The target was hydroxymethylglutaryl-CoA reductase from a Chloroflexota bacterium, possibly just one domain of it.

Target sequence: MLLIPPALLSKLYVKGSLNCSPENSEFKLKNVLAPSTIIGFEKVEVDGAPYPLDKVLLSKKNSVRLAASVTPQAPFLLNINEEVKVTLEGLKLSPGFHRIALHLESKEVGEVEIPVEDTVWES

Starting minibinder sequence: MSEYEEFFENQIRILRERLEEDPEAAAIAFASMYIVFEMGIRGKIEISEELLERMYEAYRALADNDHPVAREFREDARPLLRALERRLRELRRR

Co-folded model of the target and the binder:
Amino acid sequence: MLLIPPALLSKLYVKGSLNCSPENSEFKLKNVLAPSTIIGFEKVEVDGAPYPLDKVLLSKKNSVRLAASVTPQAPFLLNINEEVKVTLEGLKLSPGFHRIALHLESKEVGEVEIPVEDTVWES
Amino acid sequence: MSEYEEFFENQIRILRERLEEDPEAAAIAFASMYIVFEMGIRGKIEISEELLERMYEAYRALADNDHPVAREFREDARPLLRALERRLRELRRR
Repeated sequence: MLLIPPALLSKLYVKGSLNCSPENSEFKLKNVLAPSTIIGFEKVEVDGAPYPLDKVLLSKKNSVRLAASVTPQAPFLLNINEEVKVTLEGLKLSPGFHRIALHLESKEVGEVEIPVEDTVWES
Repeated sequence: MSEYEEFFENQIRILRERLEEDPEAAAIAFASMYIVFEMGIRGKIEISEELLERMYEAYRALADNDHPVAREFREDARPLLRALERRLRELRRR
């Protein structure tokens, strides 16, 4: 079995979508790669530090779910061309470069890391 | 059994033919085929021997290409090429 390099998964990130408000930070992923059944989140990191999964929201169309609620029994489906908005509640990001990493498990390919890297600009 | 064959054929075409005019689409095609091939290794989908051969040739051609996108993925392509060779040998044994 091949380990999927995180650099390949960076293609999921919608470039420029990292957006920071006074209360929250958010970004978008678009599944341009392969159908995915997410069965759990291992961790979410912001600039190398863990972020609580019960403050991470996944928004798709008309539904919102906590990353902490995703299990093999209650999976999160992301089909080709679907977008998901990821919201980190309470996260404030200073202007500058930031790296967010989503560590999750796919039913199809196992453990993966999705890197999200972008620059937050002073408004 | 071949639900992904049309998808793979399109990604191979993009990688071979559109690298110069749309390098981002080619990079996405590279990443997409990598993941779908891994799904095949894990038994989640079936990939025909013919399609595996075409994937192998496409990735091998990419490994020798000097385009910046091809160079970016060269190191990732080496393990994939070895896995494709191994899978093709397995399918050809009696």

All structures and binding outcomes described here were computed, and none was measured.

## Variant 1: A31->H + F37->Y

Both mutations fell in the binder's second helix, where A31 rested against target L8 and F37 against target L2. Compared with the template, the best design so far, the variant was predicted to bind far more weakly and was discarded. It had no reliable pose. Both mutations put larger, more polar groups beside leucines, which may have spoiled the fit, but their effects could not be separated.

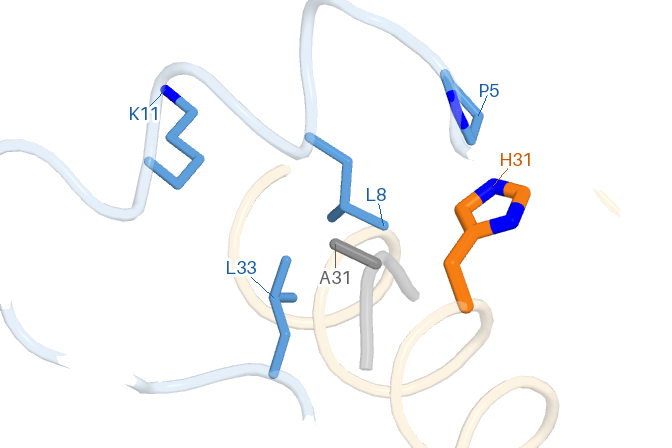
A31->H beside target P5, L8, K11 and L33, with the old side chain gray, the new one orange and the target's residues blue. Here and below, any dashes link polar atoms that lie close in one sampled model; the discussion ignores those that don't recur across predictions.

## Variant 2: Y34->R

Y34, also in helix 2, lay against target L2, I4, P5 and L8 and hydrogen-bonded to the backbone of target L3. Introduced into the template, Y34->R produced a large loss in predicted binding and was dropped. No dependable complex emerged. Arginine can donate hydrogen bonds, but its flexible, charged side chain was probably a poor substitute for a ring on this nonpolar surface.

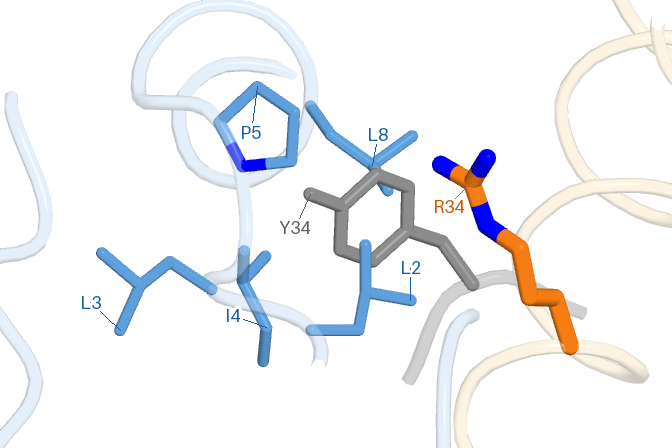
Y34->R with target L2, L3, I4, P5 and L8.

## Variant 3: L80->F

Binder L80, in helix 4, only grazed target L2. For predicted binding, L80->F was essentially a non-event, and the template stayed unchanged. The phenylalanine did reach L2, and binder F7 picked up target L33. Since the binder already covered L2 from helix 2, further contact may have had little to add.

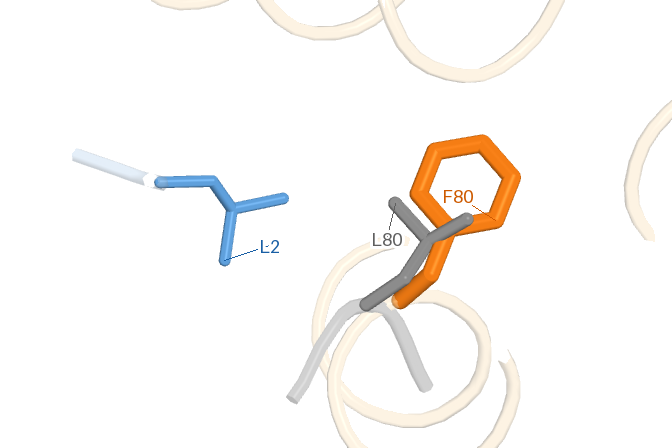
L80->F beside target L2.

## Variant 4: S32->F

Binder S32, in helix 2, touched target L33 and hydrogen-bonded to its backbone. Against the template, the S32->F variant was modelled as a much weaker binder and was set aside. Its position on the target was uncertain. A phenylalanine side chain cannot make serine's hydrogen bond, and it probably needed more room than was readily available beside this loop.

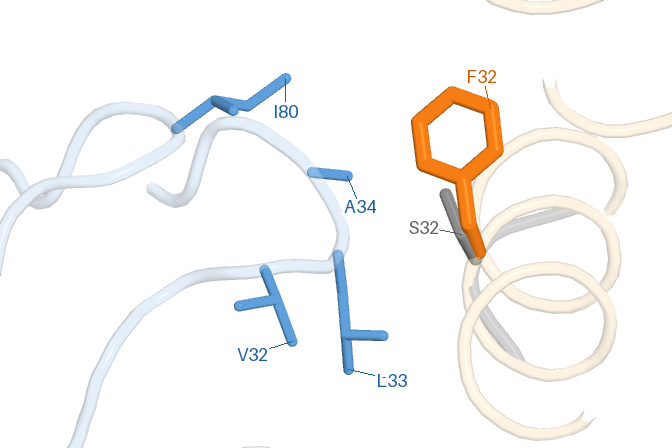
S32->F with target V32, L33, A34 and I80.

## Variant 5: F30->L + A31->K

The helix 2 neighbours F30 and A31 both leaned on target L8. Together, F30->L + A31->K caused a steep drop in predicted binding, and neither was kept. The variant found no convincing pose. As in variant 1, a large polar residue had replaced A31, suggesting a close, nonpolar fit there, although a second mutation again clouded the reading.

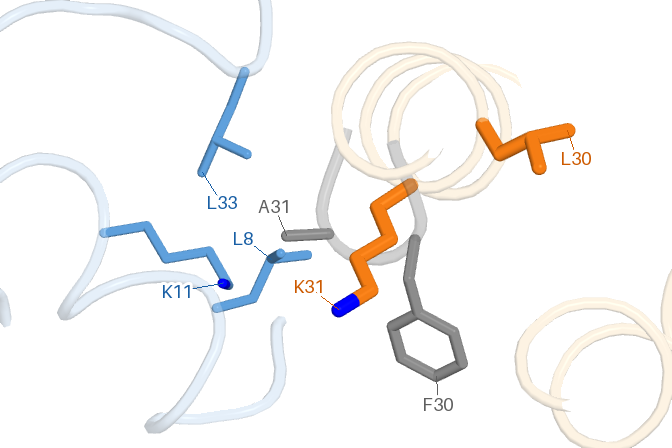
F30->L + A31->K near target L8, K11 and L33.

## Variant 6: I28->L

In helix 2, binder I28 contacted target K11 and V32. Its replacement by the isomeric leucine was a large predicted loss and was rejected. L28 touched the same residues, but binder E24 lost its salt bridge to target K11, and binder Y34 its hydrogen bond to target L3. Moving the side chain's branch away from the backbone may have shifted how the helix sat.

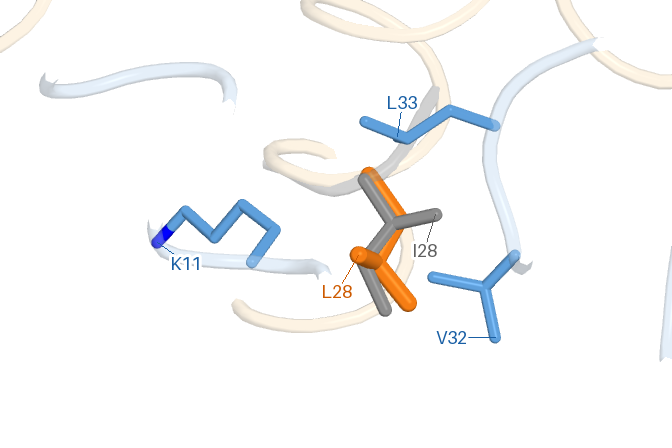
I28->L with target K11, V32 and L33.

## Variant 7: Y34->R + M39->D

Binder Y34 covered the target's N-terminal segment from L2 to L8, while M39, farther along helix 2, lay against target E108. The double variant was expected to bind far less well than the template and went no further. No trustworthy pose was found. Aspartate might have been repelled by E108, but Y34->R alone had been enough for such a result, so little could be learned about position 39.

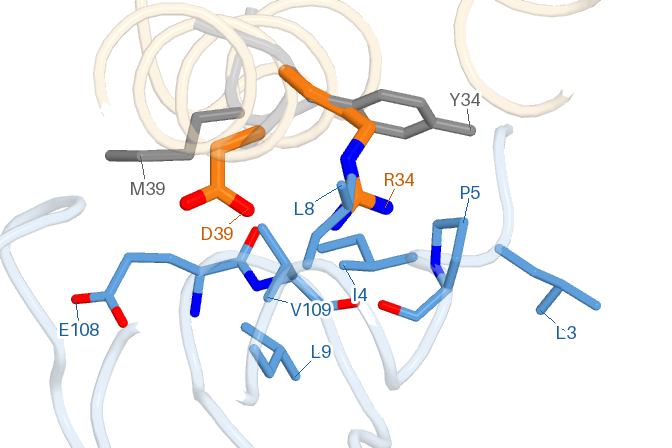
Y34->R + M39->D laid onto the template's pose, with target residues including I4, P5, L8, E108 and V109.

## Variant 8: E24->Q + E38->R

In helix 2, binder E24 formed a salt bridge with target K11. Binder E38 touched target M1, L2 and V109 and hydrogen-bonded to the L2 backbone. Placed in the template, E24->Q + E38->R lowered predicted binding, and the pair was not retained.

Q24 made no lasting contact. R38 hydrogen-bonded to the backbones of target L2 and V109 and touched I4, while binder R42 moved its hydrogen bond from target V109 to K107. The missing salt bridge could have been responsible, as could a bulky positive charge among nonpolar residues.

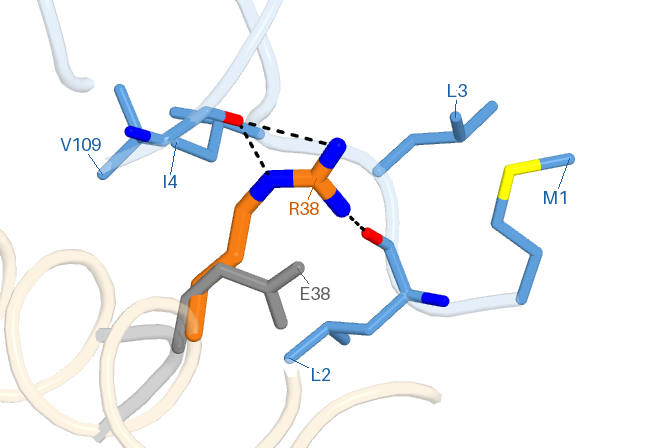
E38->R with target M1, L2, L3, I4 and V109.

## Variant 9: E38->Y

Here binder E38 was changed alone, at its place among target M1, L2 and V109. E38->Y was a gain for predicted binding, and the variant became the template.

Y38 gave up the backbone hydrogen bond and the M1 contact, settling against target L2, I4 and V109. Binder Y4 reached target I80, binder Y34 added contact with target L3, and binder R42 now hydrogen-bonded to the backbone of target E108 instead of V109. Covering this aliphatic patch with an uncharged side chain was probably worth more than the glutamate's hydrogen bond.

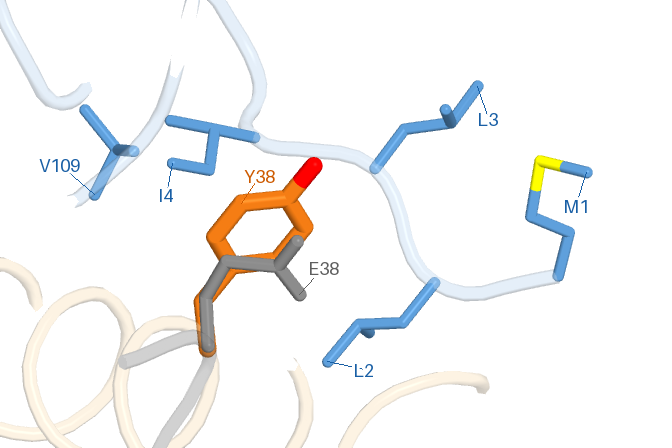
E38->Y with target M1, L2, L3, I4 and V109.

## Variant 10: I28->F

Binder I28 still sat against target K11 and V32. Relative to the new template, the I28->F variant had far weaker computed binding and was abandoned. It could not be placed on the target with confidence. Taken with the leucine result, this suggested that the site tolerated bulk poorly beyond the first side-chain carbon.

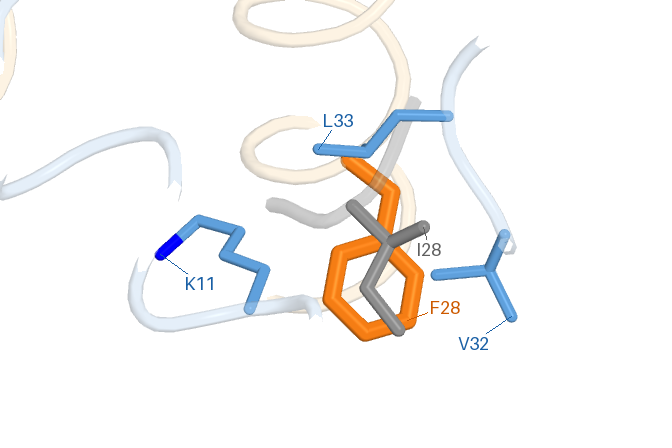
I28->F with target K11, V32 and L33.

## Variant 11: L62->F + D76->Y

Binder L62, in helix 3, had no persistent contact with the target, whereas D76, in helix 4, touched target P5. Introduced together, L62->F + D76->Y raised predicted binding, and both entered the template.

F62 remained clear of the target, while Y76 spread across target P5, A7 and L8. Binder Y4 and F7 lost touch with target I80, and binder I41 with target L2. An aromatic ring plausibly suited the nonpolar P5–L8 stretch better than a carboxylate, though an indirect contribution from F62 could not be excluded.

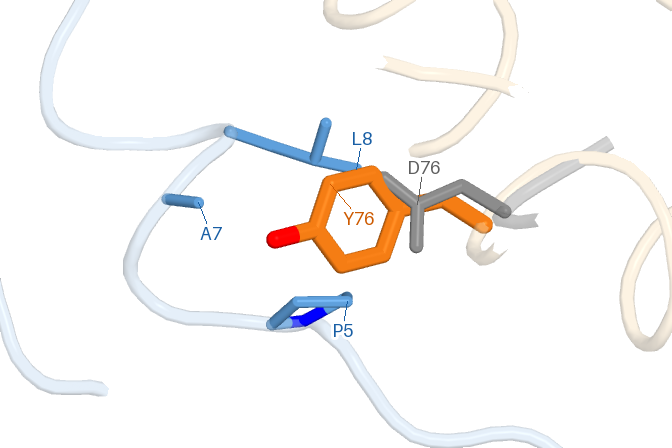
D76->Y with target P5, A7 and L8.

## Variant 12: Y4->L + S32->F

Binder Y4, in helix 1, rested on target P35, and binder S32 held its hydrogen bond to the backbone of target L33. Y4->L + S32->F amounted to a predicted loss, and the template stood.

L4 made no stable contact. F32 touched L33 without the hydrogen bond, and binder I35 lost target A34. Unlike variant 4, this one kept a defined pose, so phenylalanine could be accommodated in this background. The missing hydrogen bond remained a plausible cost, alongside the lost packing on P35.

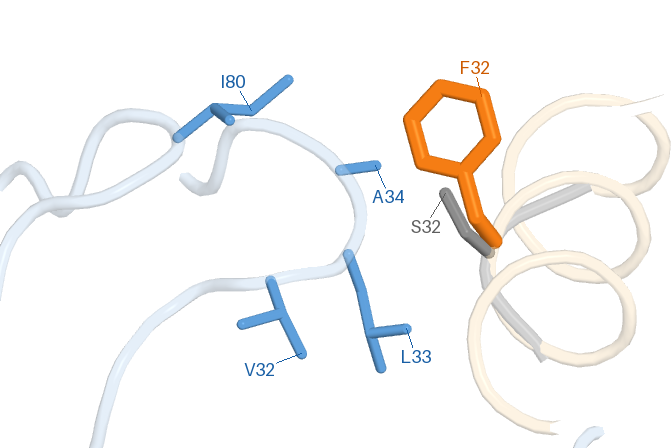
S32->F with target V32, L33, A34 and I80.

## Variant 13: I28->T + Y38->V

Binder I28 touched target K11 and V32, and binder Y38 covered target L2, I4 and V109. The I28->T + Y38->V variant was predicted to bind more tightly than the template and replaced it.

T28 kept only V32, while V38 reached the same residues as the tyrosine. Binder Y4 and F7 regained target I80, and binder R42 packed against target E108. Threonine shares isoleucine's branching next to the backbone, which leucine and phenylalanine lack, and valine showed that position 38 did not need a ring. Smaller side chains may have let the helix seat better, but neither mutation could be credited alone.

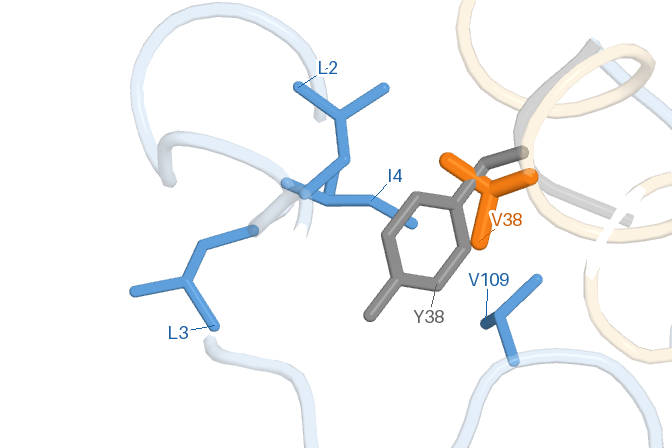
Y38->V with target L2, L3, I4 and V109.

## Variant 14: I35->Y + Y76->M

Binder I35, in helix 2, nestled among target I4, L33 and A34, while Y76 lay over target P5, A7 and L8. In the template, I35->Y + Y76->M brought a large fall in modelled binding and was not adopted.

Y35 additionally reached target L9 and V109 and hydrogen-bonded to target S36, and M76 kept the tyrosine's partners. However, binder Y4 lost target P35 and I80, and binder Y34 lost target L2. The ring at 35 may have wedged the surfaces apart, or methionine may have covered its patch less well.

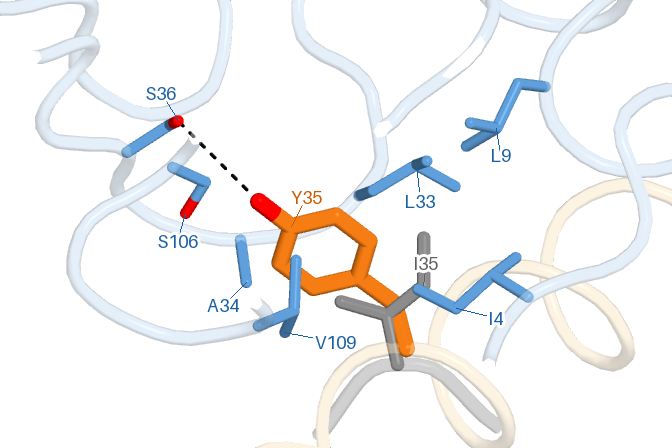
I35->Y with target I4, L9, L33, A34, S36, S106 and V109.

## Variant 15: F37->L

Binder F37 lay against target L2. F37->L counted as a severe loss for predicted binding, so the phenylalanine stayed. L37 scarcely reached L2, and binder Y76 lost target A7. Hydrophobicity alone seemed insufficient, with the ring's reach probably needed as well. The tyrosine in variant 1 had that reach, but came with a hydroxyl and a second mutation.

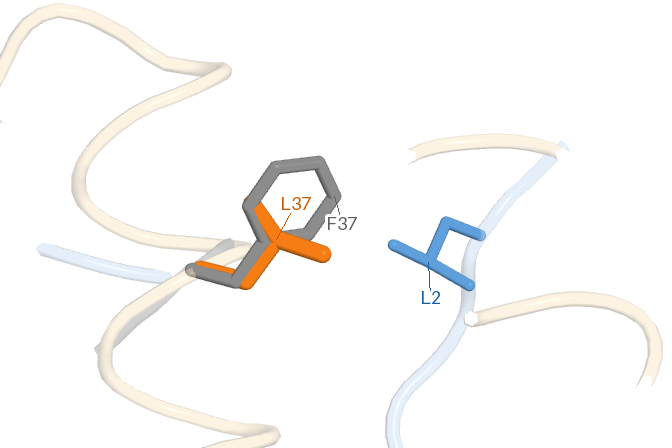
F37->L beside target L2.

## Variant 16: A83->L

In this template, binder A83 in helix 4 only brushed target L2. The A83->L variant had weaker predicted binding than the template and was passed over. L83 made no sustained contact with the target. Binder V38 gained target L3, but binder Y34 lost L2 and L3, including its backbone hydrogen bond. The larger residue may have disturbed the seating of the target's N-terminal segment indirectly.

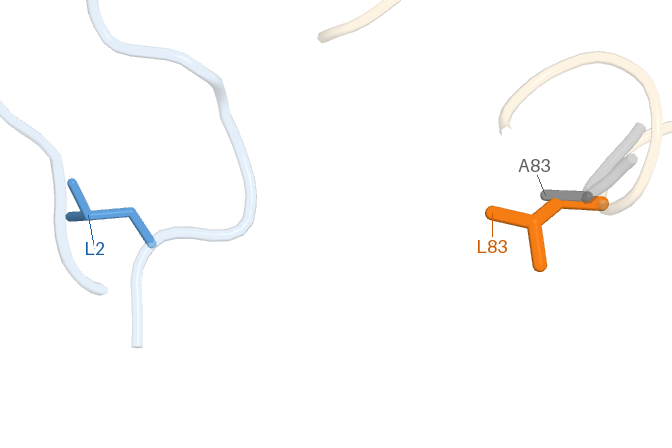
A83->L near target L2.

## Variant 17: A27->V

Binder A27, in helix 2, made only glancing contact with target K11. Introducing A27->V reduced computed binding, and the alanine was retained. V27 did pack against K11, and binder I35 and I41 gained target L9 and L2, respectively. Meanwhile, binder Y4 and F7 lost their hold on the target's P35 and I80 patch. The added bulk perhaps tilted the binder, lifting helix 1 away.

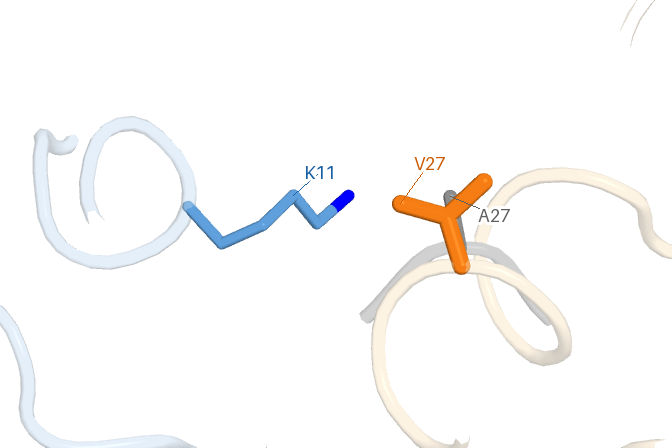
A27->V beside target K11.

## Variant 18: I35->P + R42->E

Binder I35 contacted target I4, L33 and A34. Farther along helix 2, R42 touched target E108 and V109 and hydrogen-bonded to the E108 backbone. I35->P + R42->E was a large predicted loss and was left out.

P35 in the binder kept only target I4, and E42 turned to target M1 and the L2 backbone. The backbone hydrogen bonds made by binder S32 and Y34 disappeared. Proline probably distorted the helix, and glutamate may have been repelled by target E108. Either could have accounted for the result.

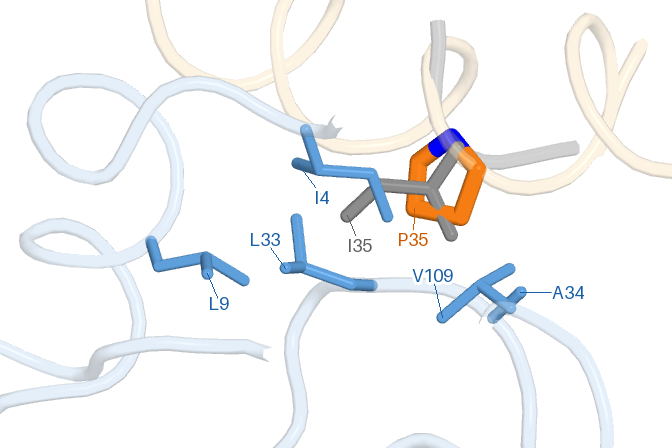
I35->P with target I4, L9, L33, A34 and V109.

## The final design

The best design was variant 13, which differed from the start by I28->T + E38->V + L62->F + D76->Y. It had a confidently modelled interface and far better predicted binding than the starting minibinder.

Final sequence: MSEYEEFFENQIRILRERLEEDPEAAATAFASMYIVFVMGIRGKIEISEELLERMYEAYRAFADNDHPVAREFREYARPLLRALERRLRELRRR

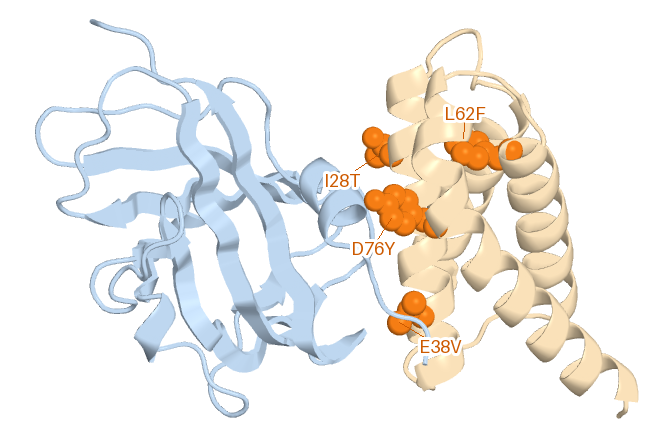
The whole final complex, with the target pale blue, the binder pale orange and the side chains that differ from the start as orange spheres.

The predictions favored a closely fitted, mostly nonpolar face on helix 2. Its clearest requirements were the binder's aromatic residues Y34, which spanned target L2 to L8 and hydrogen-bonded to the L3 backbone, and F37, against target L2. Position 38 did best with an uncharged residue, valine or tyrosine, against target L2, I4 and V109. Binder F30, A31 and F73 surrounded target L8, and a ring at 76 appeared to suit target P5, A7 and L8.

Beside the target's V32–A34 loop, the models favored a compact, beta-branched residue at binder position 28, serine at 32 for the backbone hydrogen bond, and isoleucine at 35. At the margins, binder Y4 and F7 covered the target's P35 and I80 patch, while binder M39, R42 and K44 met target E108.

The predictions argued against arginine at 34, leucine at 37, leucine or phenylalanine at 28, and added bulk at 27, 32 or 83. Less certainly, since these came paired with other mutations, they disfavored large polar residues at 31, tyrosine or proline at 35, and charge reversal at 42. New local contacts brought no predicted benefit when they came at the expense of the backbone hydrogen bond from Y34 or the packing of helix 1.